Mutating a helical minibinder against transmembrane protein 256 homolog

The site on transmembrane protein 256 homolog isoform X1, from Aculeata, is a mostly helical surface rich in leucine, isoleucine and aromatic side chains, with a few polar groups among them. A binder has to cover these greasy patches closely while finding partners for the polar groups it buries.

Target sequence: MLLVYIATNPKVSVEMAKSLAIPLWKLAAANKPYVVLTALNGATAVYLGAIGFHRNYPKGEVGQEQRRIFEIANQYHFIHTLALLGLPLCRTPFLAATFMLSGILLFCGSGYYIAFTSDRRFRRTTPIGGFCFILGWCSMCL

Starting binder, 71 residues: SKEKKEAIKIMMIIAIEVQKILGKLIKKLQKKKDNGEPKDDDEYLMKLLQNLNQAVSSLEIVLIIQAIKLN

Predicted structure:
């Protein structure tokens, strides 16, 4: 949306591109793997969001719980995906990326699994993922 | 470090402007819902915009942390 708006507004696009290109381009080029991982996670979060929204949930409390778990997992997926955009600014981006991506896999992955199957096999993985997120945020302070 | 400070400023400006746009869109959809004419796609769009708004806030937190470290 914003990129399309910038690209389609001729005067704003040209001036915005000139002011943004040099510092952001240098930062992205130096940190290409983190940018790619962020983009893949963003696409995945949008894709799973669409699936979970249009899914026919069971009626009653089972379906309400599945929807609630899915929505929390998808929300956390978006939150921590955009936090990854700050990795190129971190002193220890590898450490922060490891914790944040592990948190996404363990917390959001287990949440999606429980939401789609009602199988709580990986329920203990969720709090481990939450702890990984905490460590990820702490590592961004280093 | 000077390049990082400039990048943080630019990213913060973009994030704030994106949140202004998301806020206006969320208000429009909330008004449509309050007037009793929401569509299924409007409900999905509302959820997506809310998630994006919270996610942009998380990026702002990272930018603030990095800005403090550079000062």
């Amino acid at each position: 949306m914003l990129l399309v708006y910038i690209a389609t507004n001729p005067k704003v696009s040209v001036e915005m591109a000139k002011s943004l290109a040099i510092p952001l381009w240098k930062l992205a080029a130096a940190n290409k793997p983190y940018v790619v991982l962020t983009a893949l996670n963003g696409a995945t979060a949008v894709y799973l969001g669409a699936i979970g929204f249009h899914r026919n949930y069971p009626k009653g409390e089972v379906g309400q719980e599945q929807r609630r778990i899915f929505e929390i997992a998808n929300q956390y997926h978006f939150i921590h995906t955009l936090a990854l955009l700050g990795l190129p600014l971190c002193r220890t981006p590898f450490l922060a990326a490891t914790f944040m991506l592990s948190g996404i896999l363990l917390f959001c992955g287990s949440g999606y699994y429980i939401a789609f199957t009602s199988d709580r096999r990986f329920r203990r993985t969720t709090p481990i993922g939450g702890f990984c997120f905490i460590l990820g945020w702490c590592s961004m302070c280093l | 470090s000077k390049e990082k400070k400039e990048a943080i400023k630019i990213m913060m400006i973009i994030a704030i402007e994106v949140q202004k746009i998301l806020g206006k869109l969320i208000k429009k959809l909330q008004k449509k819902k309050d007037n009793g004419e929401p569509k299924d796609d409007d409900e999905y769009l509302m959820k997506l915009l809310q998630n994006l708004n919270q996610a942009v806030s998380s990026l702002e937190i990272v930018l603030i942390i990095q800005a403090i470290k550079l000062n």

Helix 2 of the binder makes most of the contacts, running from target F53 past F78 and W137 to the target's C-terminal end. Helix 1 lies against target L20, P23, L24 and L89. All structures and binding effects here come from computation, not measurement. Each step makes a mutation in the current lead, the best binder so far, and is compared with it.

Step 1. V62I, in helix 2, is predicted to weaken binding sharply. The valine sits among target A83, G86, W137 and M140, and with isoleucine no reliable binding pose emerges. The pocket probably has no room for an extra carbon. V62 stays.

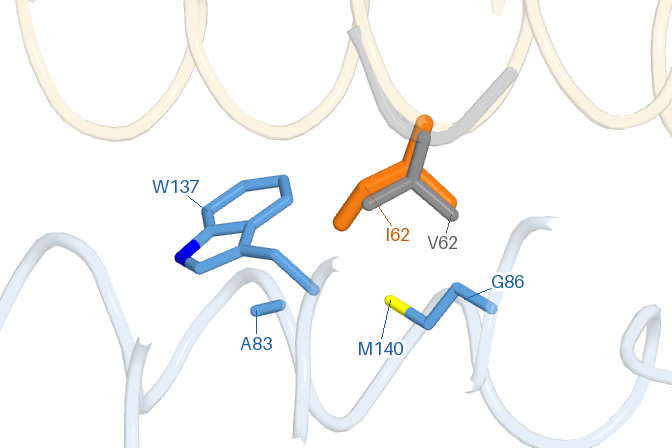
V62I beside target A83, G86, W137 and M140, with the old side chain gray, the new one orange and target residues blue. Dashes in these pictures mark polar contacts in a single prediction; the text counts only contacts that most of the models share.

Step 2. L48V, also in helix 2, ranks lower. Leucine rests against target F78, whereas valine makes no lasting contact. Binder L52 also loses F78, and binder I14 loses target L20. Valine seems too short to reach the ring, so L48 is retained.

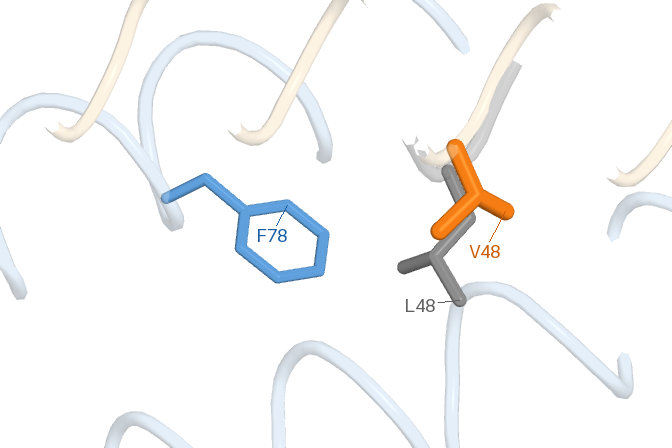
L48V with target F78.

Step 3. Q66F, late in helix 2, is expected to reduce affinity. Glutamine touches target L89 and C90 and hydrogen-bonds to the backbone of target M140. Phenylalanine touches the same residues but cannot form that bond, and binder I14, L59 and I61 each give up a contact. Added hydrophobic surface apparently does not repay these losses, and the starting design remains the current lead.

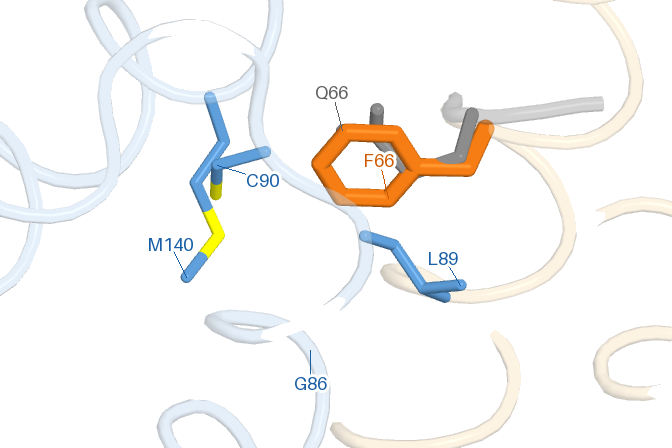
Q66F among target G86, L89, C90 and M140.

Step 4. A7V, in helix 1, leaves predicted binding about the same. Alanine only grazes target L24, L27 and L89, while valine settles against L24. Binder K4 gains a hydrogen bond to the target L89 backbone, but binder E3 loses its salt bridge to target K26 and binder K69 slips off target L142. The changes may cancel, and the mutation is dropped.

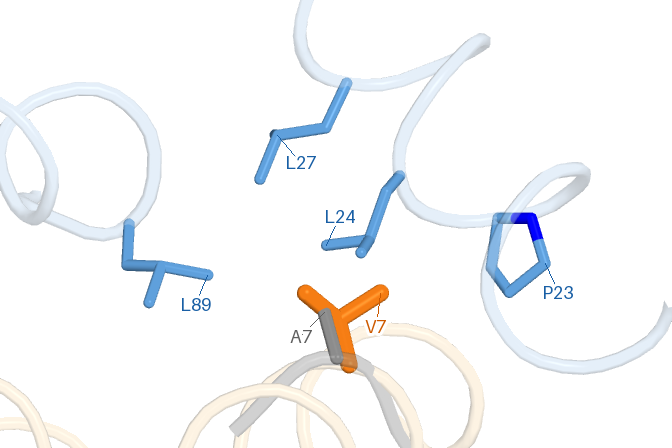
A7V near target P23, L24, L27 and L89.

Step 5. I10Q ranks level with the current lead. In helix 1, isoleucine covers target L20, P23 and L24, and glutamine keeps L20 and P23. Binder K4 and Y44 gain hydrogen bonds to the target backbone, while binder E3 and K47 lose salt bridges. This position appears not to need a strictly hydrophobic side chain, but with no gain I10 stays.

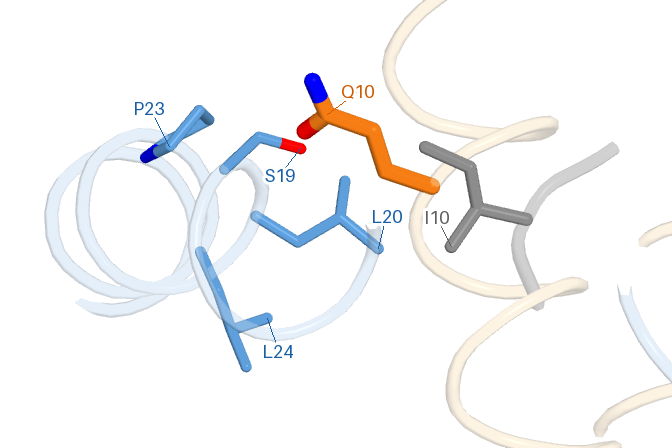
I10Q with target S19, L20, P23 and L24.

Step 6. Y44W, early in helix 2, is predicted to strengthen binding. Tyrosine lies against target A50 and F53, and tryptophan keeps both while reaching H54. Elsewhere, binder E6 picks up target P23, and binder I14 and K69 lose their contacts with target L20 and L142. The broader, less polar ring plausibly covers this aromatic patch better. This variant becomes the current lead.

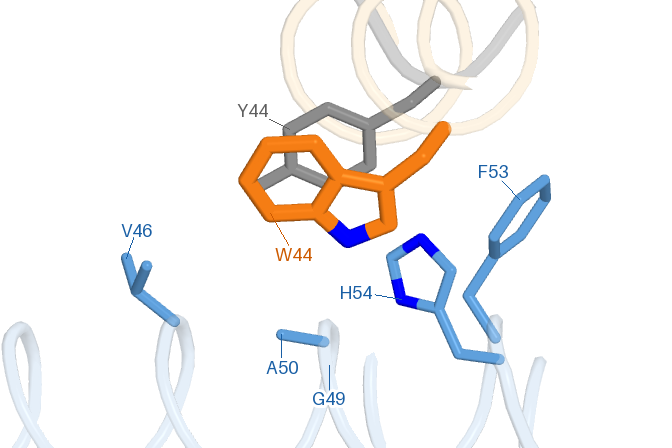
Y44W with target V46, G49, A50, F53 and H54.

Step 7. With S58P, the design is expected to be a much weaker binder. Serine, in the middle of helix 2, touches target I79 and W137 and hydrogen-bonds to the I79 backbone. Proline keeps the contacts without the bond. Binder A55 gains target I79, but binder L59 and I61 lose target L82 and W137. Proline lacks a backbone NH and probably distorts the main binding helix, so it is rejected.

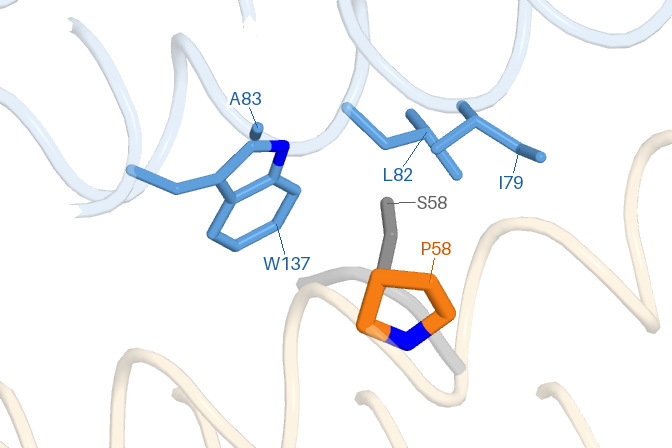
S58P among target I79, L82, A83 and W137.

Step 8. A55I ranks far lower. The alanine, a turn earlier in helix 2, faces target F78 and L82, and the isoleucine variant cannot be placed on the target with confidence. A bulky, branched side chain likely holds the helices apart here. The current lead is unchanged.

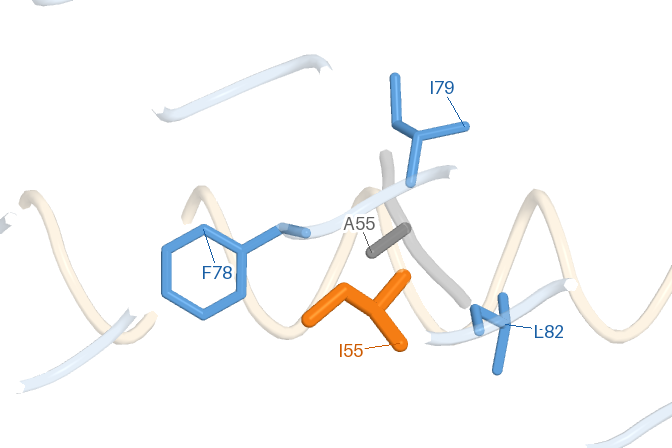
A55I facing target F78, I79 and L82.

Step 9. A55G is expected to enhance affinity. Glycine gives up alanine's packing and only brushes target F78, I79 and L82. Binder L59 loses target L82, while binder K4 gains a hydrogen bond to the target L89 backbone. These contacts do not readily explain the gain. Taken with step 8, it suggests that space is tight and that removing the methyl lets the helix seat more comfortably. The current lead now carries Y44W+A55G.

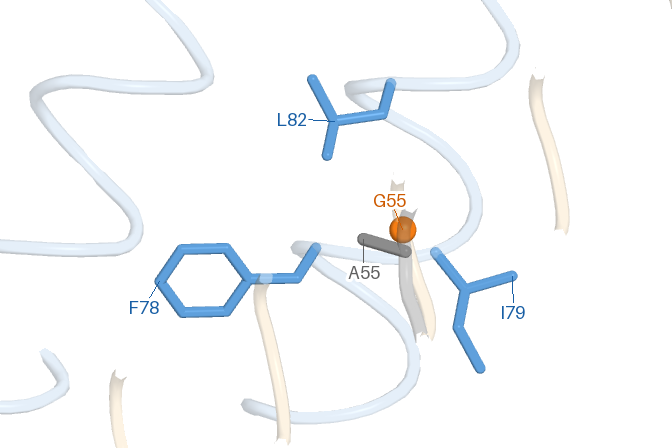
A55G facing target F78, I79 and L82.

Step 10. W44F makes no appreciable difference to predicted affinity. Phenylalanine keeps tryptophan's contacts with target A50, F53 and H54 and adds G49. Both rings reach H54, which tyrosine did not, so a largely nonpolar aromatic face may matter more than ring size. W44 is kept.

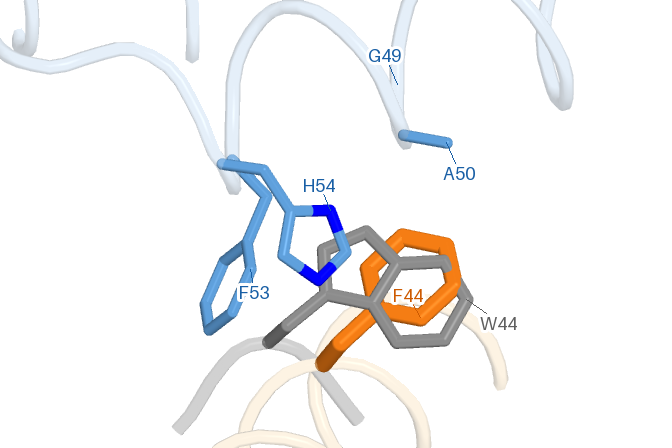
W44F with target G49, A50, F53 and H54.

Step 11. K69V, at the end of helix 2, ranks about the same. Lysine hydrogen-bonds to the target M140 backbone and touches C141, but sits near the like charge of target R91. Valine trades these for packing and a hydrogen bond from its own backbone to R91, and binder I65 gains target W137. Relief of repulsion may offset the lost interactions. K69 stays.

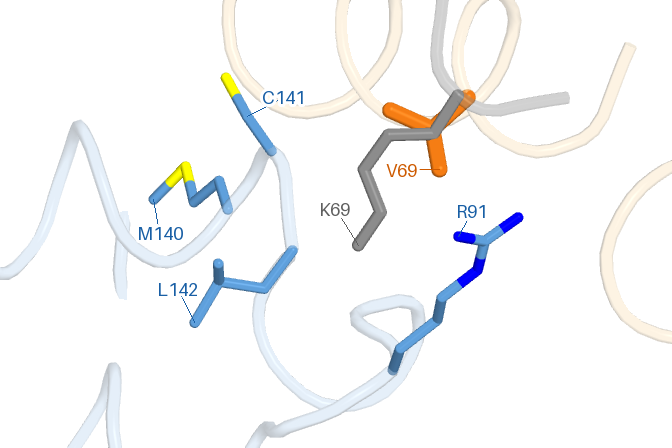
K69V near target R91, M140, C141 and L142.

Step 12. W44R is predicted to weaken binding greatly. Tryptophan covers target A50, F53 and H54, whereas the arginine variant yields no dependable pose. A flexible, charged side chain is presumably a poor match for a patch that accommodates aromatic rings, and the mutation is discarded.

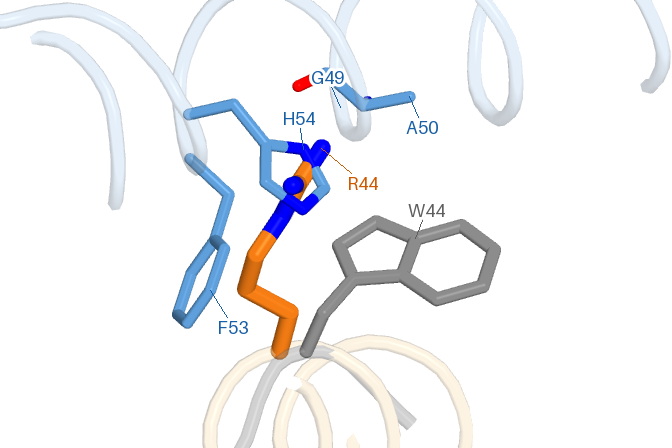
W44R laid onto the earlier design's pose, with target G49, A50, F53 and H54.

Step 13. Q66L gives what is expected to be a weaker binder. Leucine still touches target L89 and C90 but loses glutamine's hydrogen bond to the M140 backbone. Binder M11 gains target L85, and binder K4 loses its bond to target L89. Both hydrophobic replacements at position 66 rank lower, which points to the amide's hydrogen bond as the useful feature. Q66 remains.

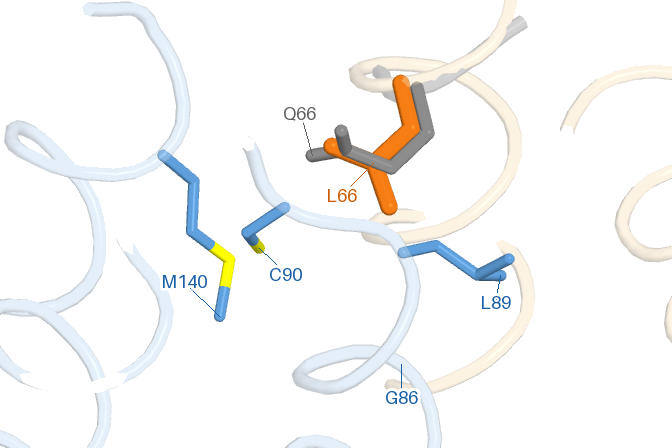
Q66L among target G86, L89, C90 and M140.

Step 14. Q54K, in helix 2, neither raises nor lowers the ranking noticeably. Lysine lies along target Q75 and I79 as glutamine does, without the hydrogen bond to Q75, and binder K69 is no longer close to target R91. The bond seems dispensable when the packing is kept. The current lead keeps Q54.

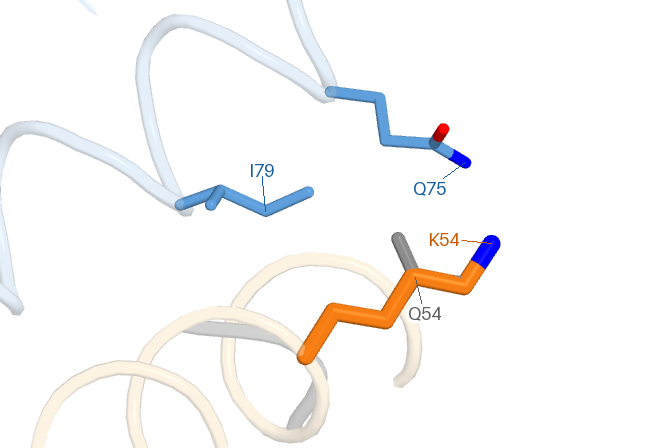
Q54K with target Q75 and I79.

Step 15. E6Q has essentially no effect on predicted binding. This helix 1 glutamate has no persistent target contact in the current lead, and glutamine only skims target P23. The charge probably matters little at the rim of the interface, and the mutation is not adopted.

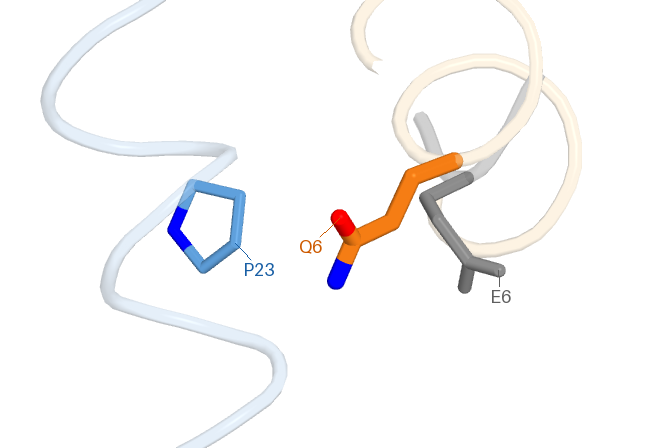
E6Q near target P23.

Step 16. S58A ranks on a par with the current lead. Alanine keeps the contacts with target I79 and W137 and loses the hydrogen bond to the I79 backbone. The hydroxyl therefore looks optional, which supports helix distortion as the reason for proline's low ranking in step 7. S58 stays.

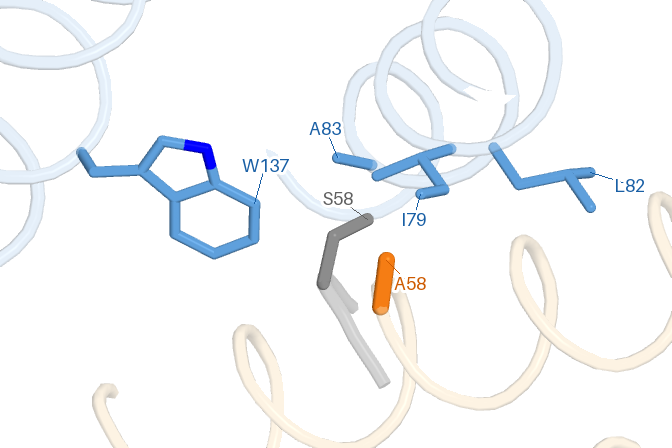
S58A among target I79, L82, A83 and W137.

The best design overall carries Y44W+A55G. It ranks far higher than the starting binder, and its interface is predicted with confidence.

Final binder: SKEKKEAIKIMMIIAIEVQKILGKLIKKLQKKKDNGEPKDDDEWLMKLLQNLNQGVSSLEIVLIIQAIKLN

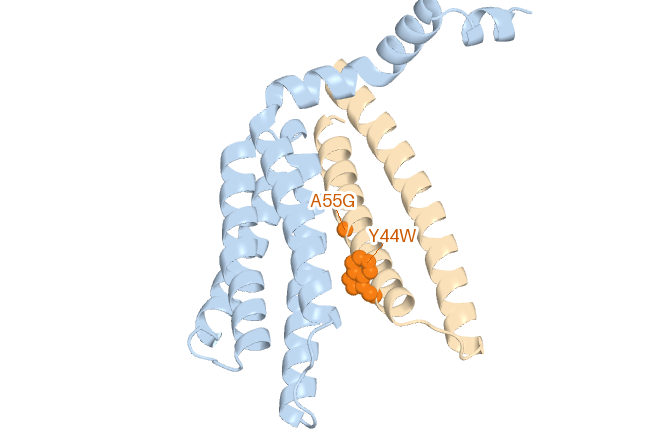
The whole final complex, with the target pale blue, the binder pale orange and the side chains that differ from the start as orange spheres.

For this target, the predictions favor an unbroken helix 2 with small residues where it passes closest. That means glycine at binder position 55, opposite target F78 and L82, serine or alanine at 58, against target I79 and W137, and valine at 62, beside target A83 and G86. Longer side chains are favored on either side: tryptophan or phenylalanine at binder 44 for target A50, F53 and H54, leucine at 48 to reach target F78, and glutamine at 66 to hydrogen-bond to the target M140 backbone. Binder positions 6, 7, 10, 54 and 69 tolerate the replacements tried. The changes predicted to cost the most affinity are added bulk at 55 or 62, proline at 58 and arginine at 44. Shortening 48 or making 66 hydrophobic carries a smaller but clear predicted cost.